Biochemist: What surface does this minibinder cover on its target, a tellurite resistance TerB family protein from Methylobacteriaceae?

The target sequence is MSALNWIKAQGEAASSALKGEIARFNNRKFMQGAVAIGVAIAAADGTIDQDEKRKLYGVFQNLEALKAFKWDTVQPLFDELKGKYDFDAEIGLAEAMKYVGALRNDPAAARQLIRIGIMVGGADGTFDAKEKDVVRKACRELGLSPADFEL

The starting binder is SERAAREALKAEIREHLRELATVLSEIAEATSLVREDIQELQEEIAADGIGEERDKGDTADLKGLVARLQRIRASLIRLQRQATRMLNAL

Modelled complex:
Amino acid sequence: MSALNWIKAQGEAASSALKGEIARFNNRKFMQGAVAIGVAIAAADGTIDQDEKRKLYGVFQNLEALKAFKWDTVQPLFDELKGKYDFDAEIGLAEAMKYVGALRNDPAAARQLIRIGIMVGGADGTFDAKEKDVVRKACRELGLSPADFEL
Amino acid sequence: SERAAREALKAEIREHLRELATVLSEIAEATSLVREDIQELQEEIAADGIGEERDKGDTADLKGLVARLQRIRASLIRLQRQATRMLNAL
Repeated sequence: MSALNWIKAQGEAASSALKGEIARFNNRKFMQGAVAIGVAIAAADGTIDQDEKRKLYGVFQNLEALKAFKWDTVQPLFDELKGKYDFDAEIGLAEAMKYVGALRNDPAAARQLIRIGIMVGGADGTFDAKEKDVVRKACRELGLSPADFEL
Repeated sequence: SERAAREALKAEIREHLRELATVLSEIAEATSLVREDIQELQEEIAADGIGEERDKGDTADLKGLVARLQRIRASLIRLQRQATRMLNAL
């Protein structure tokens, strides 16, 4: 009885550790998708600059799933994607959509990612046609209908 | 009765073995998904090298995750063996 109870407790601890690792892996994927959609929206309006990076990070600070990520974690991915856009806009967009598409098998996270894209696109009071086209492309990468978001 | 108590204990051990098998299946699935991401990053590094320093850092982080999942798996396999030995002793 005592030995079985100990085995059960260790099994529960292992299951909890697994769930923690899965949650951290999924949160990392969600962060990467959020950076990618933000960069793609910034690129739609022209050159990606430090103001766009700061705006994106500001949006992250208002979101429960993302506020724990530090600037040192967010900035390297932003800079990498910016570099790819600077090299070739089609390569940059394709790379950004790869990160976005990684969330396809998590519909709740995918829908939240689209809402983040809409929030980022509208952050300065306008959400123009080029930014909407980026979010529509992200919807397709995620297997979502743009109509569900009035796009 | 002693016989009834023993059969109840066997049933409890069998239930625990089923629970362990489920968690082991979940670990296998999680490990597969992480390994797919590792392979994708490695292909990107080989293809063009743009962002290589971050991709190498991300690859190391994901390999660390696989190692942790493998340690959890090893613990569960040991527990599975312990529970099986308890069942066989009854």

Structural biologist: It covers a helical surface, laying two helices and their connecting loop along the target's hydrophobic Leu4, Ile7, Leu18 and Phe25 and over a charged region that includes Arg28, Glu80 and Lys84. All structures and outcomes here are computed, and none has been tested experimentally. Each variant is compared with the parent, the best design so far.

Biochemist: Does the variant with Glu26Trp and Leu62Met outperform the starting binder?

Structural biologist: No, it is predicted to underperform badly. Originally, binder Glu26 grazes target Leu18, while binder Leu62 rests against target Phe25 and Arg28. The variant cannot be placed reliably, and neither substitution can be blamed alone.

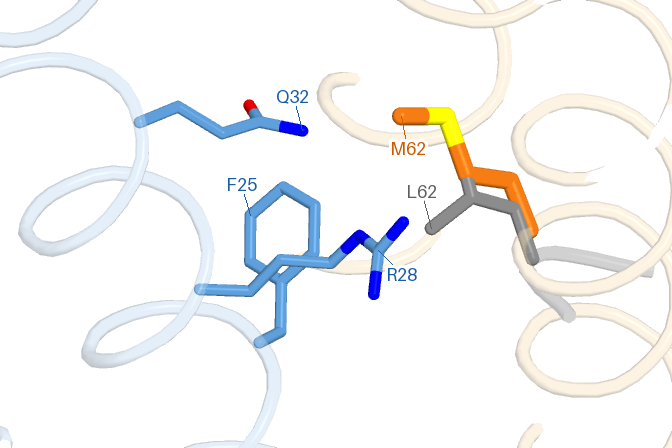
Leu62Met beside target Phe25, Arg28 and Gln32, with the old side chain gray, the new one orange and target residues blue. The close-ups each come from a single predicted structure, whose polar contacts are dashed; the text counts only contacts that most of the models share.

Biochemist: Does the His16Phe variant bind less or more avidly than the parent?

Structural biologist: About equally, in the prediction. Either ring, on the binder's first helix, lies against target Ile7 and Lys8, while binder Val23 loses its contact with target Ser15. The parent stays.

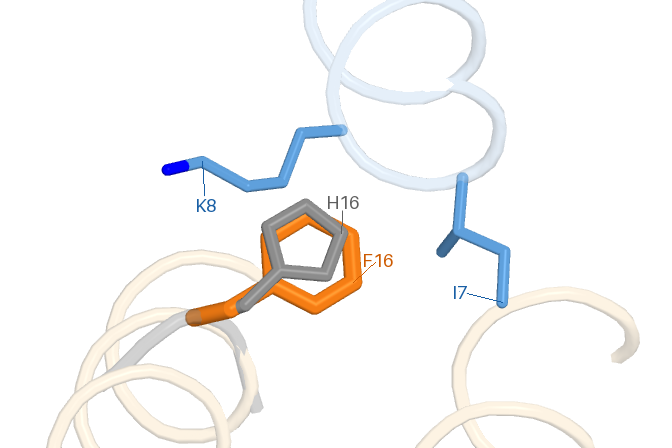
His16Phe beside target Ile7 and Lys8.

Biochemist: Should I expect Ile27Tyr with Gln82Met to leave binding intact, or change it?

Structural biologist: Expect a large change for the worse. The parent's Ile27 meets target Leu18, and its Gln82 meets target Ile7. No trustworthy pose emerges for the variant. Tyrosine may be too bulky, but the two effects cannot be separated.

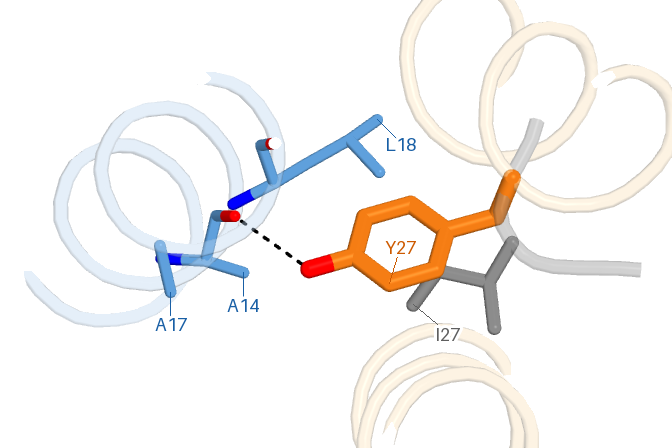
Ile27Tyr beside target Ala14, Ala17 and Leu18.

Biochemist: How does Leu65Val change affinity?

Structural biologist: It sharply lowers predicted affinity. Leu65, on the binder's second helix, sits against target Glu21 and Phe25, and with valine the binder's placement becomes uncertain. Valine branches close to the backbone, which may suit this helical site poorly.

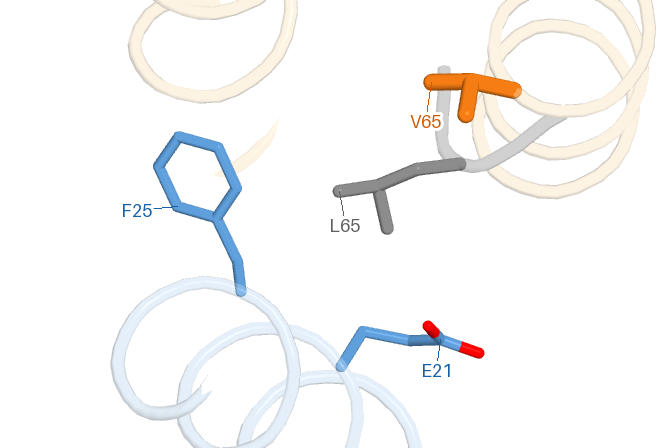
Leu65Val, laid onto the parent's pose, beside target Glu21 and Phe25.

Biochemist: Is binding diminished in the Val34Trp variant?

Structural biologist: Yes, predicted binding is greatly diminished. Binder Val34 meets target Phe25 from the first helix, and the variant has no dependable pose. Perhaps there is too little room for an indole ring.

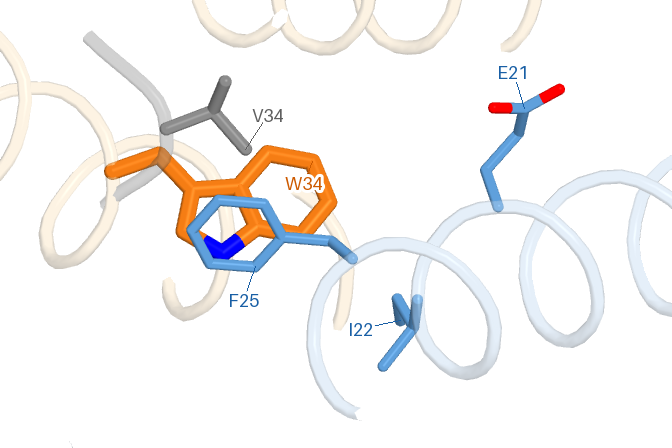
Val34Trp beside target Glu21, Ile22 and Phe25.

Biochemist: Does Val23Met outperform the parent?

Structural biologist: Yes, it is predicted to bind better, and it becomes the parent. Both side chains touch target Ser15 from the first helix, but the longer, flexible methionine may fit more snugly. The gain comes although binder Ile50 and Ile72 lose contact with target Lys84 and Ala14, respectively.

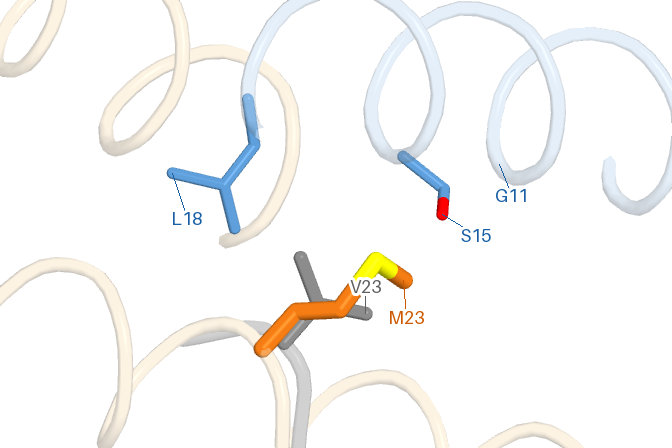
Val23Met beside target Gly11, Ser15 and Leu18.

Biochemist: With His16Phe and Leu65Ala together, is binding less or more avid?

Structural biologist: More avid, as modelled, and both are carried forward. In this parent, His16 touches only target Lys8, whereas phenylalanine spreads over Ile7, Lys8 and Gly11, where the absent side chain may leave room for a ring. Binder Ala65 gives up target Phe25 and only brushes Glu21. Elsewhere, binder Leu33 gains target Phe25, binder Ile50 regains target Lys84, and binder Gln82 leaves target Ile7. Neither substitution earns sole credit, but alanine's acceptability suggests that valine's trouble at position 65 was more than lost bulk.

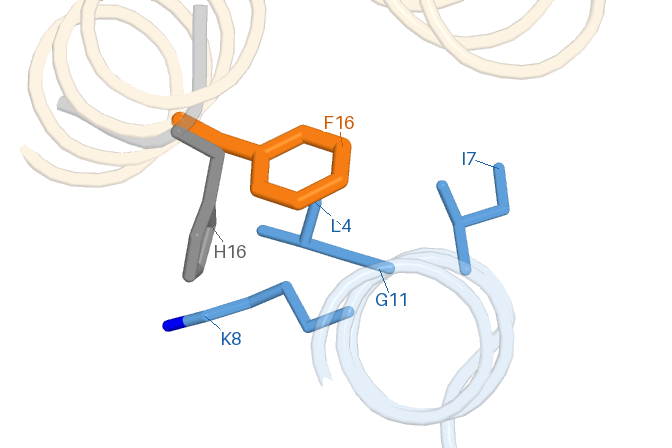
His16Phe beside target Leu4, Ile7, Lys8 and Gly11.

Biochemist: Should Leu62Lys leave binding intact, or change it?

Structural biologist: The predicted change is for the worse. Binder Leu62 nestles against target Phe25 and Arg28, while lysine scarcely reaches Phe25. It probably sacrifices hydrophobic packing, and its charge may be unwelcome near the arginine.

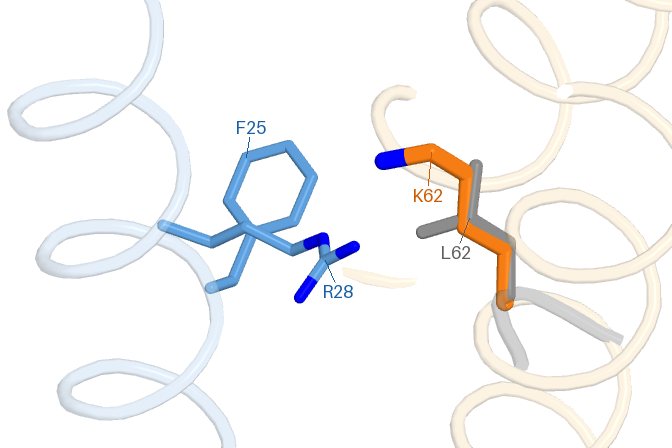
Leu62Lys beside target Phe25 and Arg28.

Biochemist: What does Met23Leu do to affinity?

Structural biologist: It leaves computed affinity about unchanged. The parent's Met23 now contacts target Ser15 and Leu18. Leucine keeps only Ser15, yet seems an adequate hydrophobic replacement. Methionine stays.

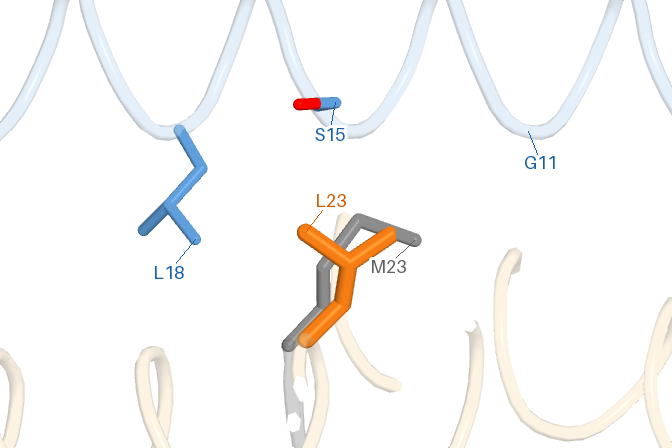
Met23Leu beside target Gly11, Ser15 and Leu18.

Biochemist: Is binding diminished by Asp58Glu?

Structural biologist: No, it is predicted to be greatly enhanced, and this becomes the parent. On the binder's second helix, Asp58 forms a salt bridge with target Arg28, whereas glutamate hydrogen-bonds to target Gln32. Binder Asp48 also gains a salt bridge with target Lys84. The charge is unchanged, so the extra methylene may let the binder settle more favorably.

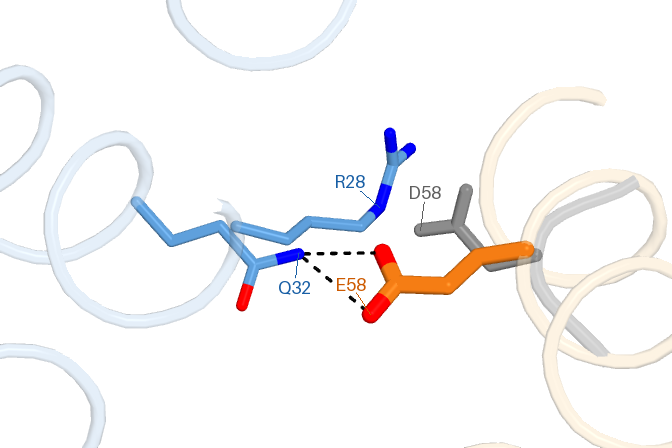
Asp58Glu beside target Arg28 and Gln32.

Biochemist: Does Arg54Asp with Leu69Tyr outperform that parent?

Structural biologist: No, its predicted binding is far poorer. Binder Arg54 lies along target Pro76 and Leu77, pairs with Glu80 and hydrogen-bonds to Tyr99. Aspartate loses all that and puts a negative charge near Glu80. At binder position 69, tyrosine keeps target Glu21 and adds Leu18. Among other shifts, binder Asp48 loses its salt bridge. Charge reversal is the likelier culprit, though no variant isolates it.

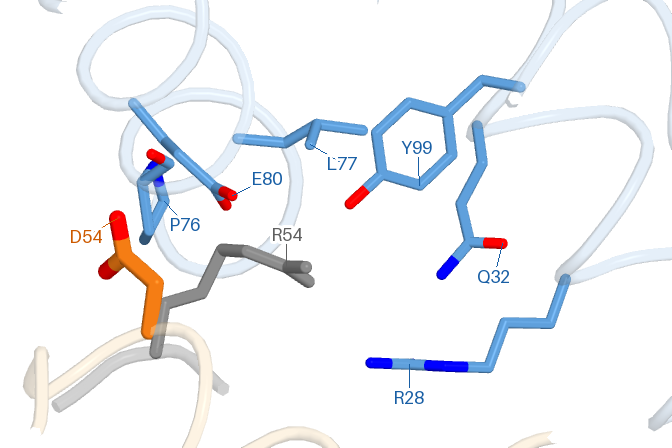
Arg54Asp with target Arg28, Gln32, Pro76, Leu77, Glu80 and Tyr99.

Biochemist: Would the Met23Val variant bind less or more avidly?

Structural biologist: Less avidly, by prediction. Methionine lies against target Ser15 and Leu18, and valine only skims them. Since leucine is tolerated too, this position seems to need more reach than valine offers.

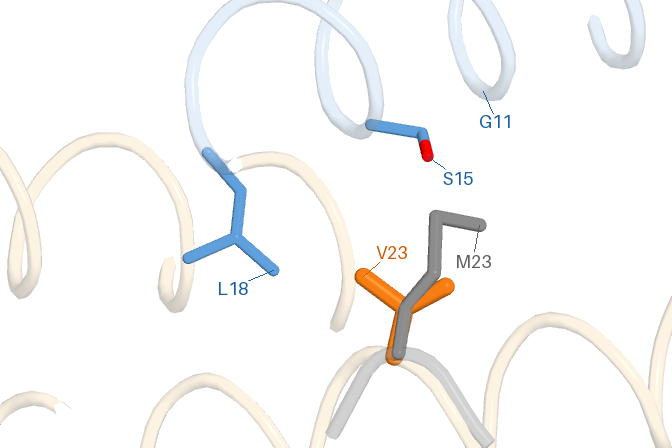
Met23Val beside target Gly11, Ser15 and Leu18.

Biochemist: Should I expect Glu40Asp to change binding?

Structural biologist: Expect it to stay intact. Glu40, on the binder's first helix, hardly meets target Lys98, and aspartate has no consistent partner, so there is apparently little to lose. The parent is kept.

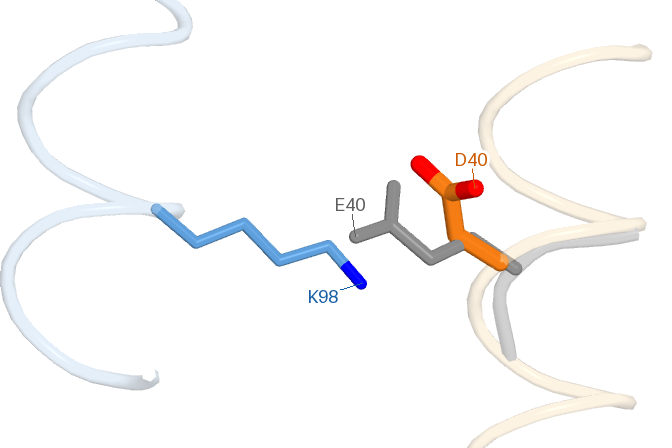
Glu40Asp with target Lys98.

Biochemist: How does Ile50Glu change affinity?

Structural biologist: Modelled affinity falls steeply. Ile50, in the binder's loop, sits on target Gly83, Lys84 and Phe87, while glutamate makes no lasting contact. Despite the lysine, this patch seems to call for a nonpolar partner.

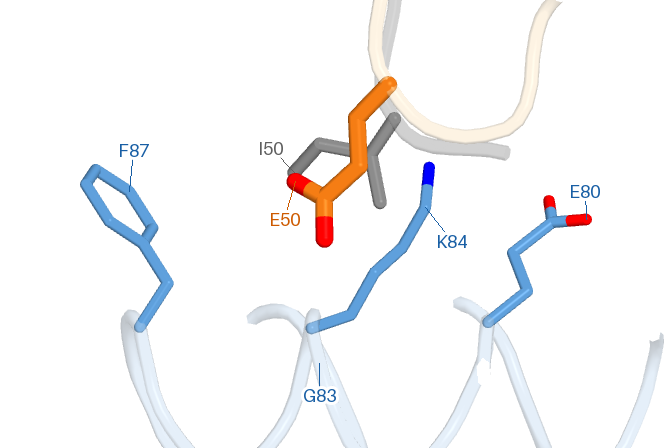
Ile50Glu with target Glu80, Gly83, Lys84 and Phe87.

Biochemist: Is binding diminished in the Leu79Thr variant?

Structural biologist: No, it is essentially undiminished in the prediction. Leu79, late in the binder's second helix, touches target Ile7 and Gln10. Threonine retains Ile7, and binder Glu12 gains packing against target Lys8, which may compensate. Leucine stays.

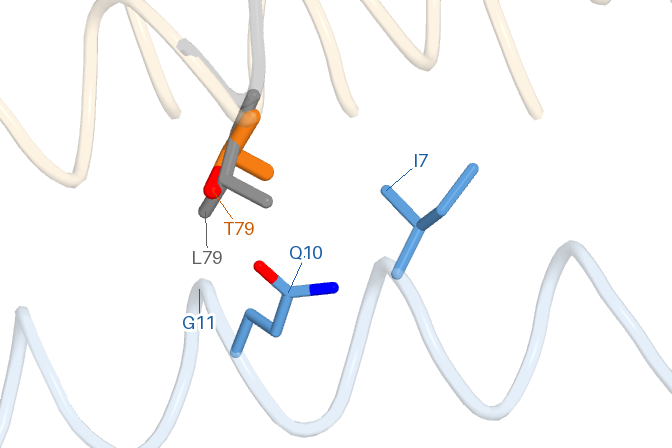
Leu79Thr beside target Ile7, Gln10 and Gly11.

Biochemist: Does Glu40Asp with Leu79Ile outperform the parent?

Structural biologist: No, they are predicted to perform alike, and neither substitution is kept. Either acid at binder position 40 merely grazes target Lys98. Isoleucine keeps target Gln10 but loses Ile7, and binder Glu12 again settles against target Lys8. Both positions appear tolerant.

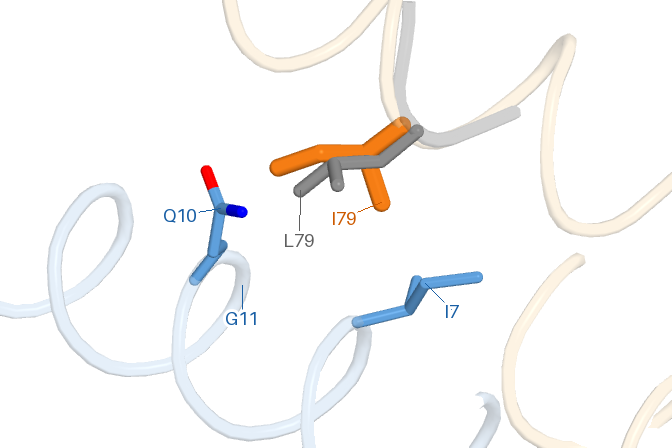
Leu79Ile beside target Ile7, Gln10 and Gly11.

Biochemist: Does the Ile50Asp variant bind less or more avidly?

Structural biologist: Far less avidly, as computed. The binder's loop residue loses its hold on target Gly83, Lys84 and Phe87, and the salt bridge from binder Asp48 to Lys84 goes too. As with glutamate, a carboxylate seems unable to replace hydrophobic packing.

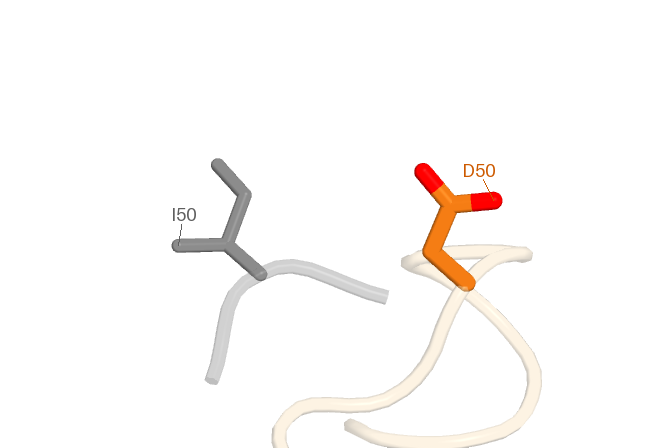
Ile50Asp, with the parent laid onto the variant's pose and no target residue close enough to draw.

Biochemist: Which design is best overall?

Structural biologist: The one carrying His16Phe, Val23Met, Asp58Glu and Leu65Ala. It is predicted to bind far better than the start, with a confidently modelled interface.

Its sequence is SERAAREALKAEIREFLRELATMLSEIAEATSLVREDIQELQEEIAADGIGEERDKGETADLKGAVARLQRIRASLIRLQRQATRMLNAL

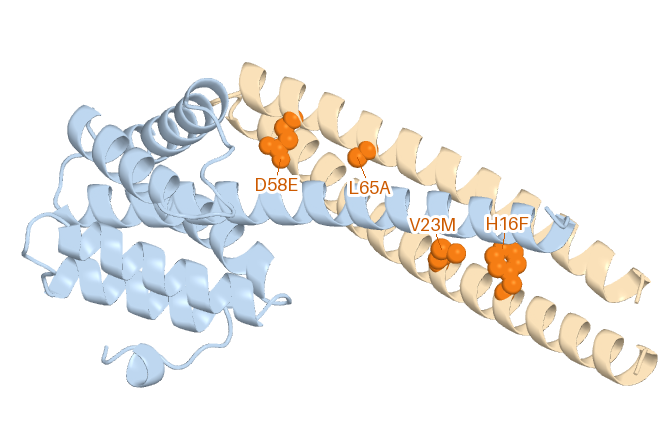
The whole final complex, with the target pale blue, the binder pale orange and side chains that differ from the start as orange spheres.

Biochemist: So what does this target want from a binder?

Structural biologist: The predictions favor hydrophobic side chains of suitable size: methionine or leucine at binder position 23 near target Ser15, leucine at 62 against target Phe25, and isoleucine at 50 against target Gly83, Lys84 and Phe87. In the polar region, they favor glutamate at binder position 58, reaching target Gln32, and probably arginine at 54, facing target Glu80. Binder Phe16 and Ala65 are favored as a pair, while positions 40 and 79 tolerate the changes tried.

In the binder, they argue against acids at 50, lysine at 62, valine at 23 or 65, and tryptophan at 34. Large aromatics at 26 or 27 and aspartate at 54 also look risky, though that evidence comes only from paired substitutions.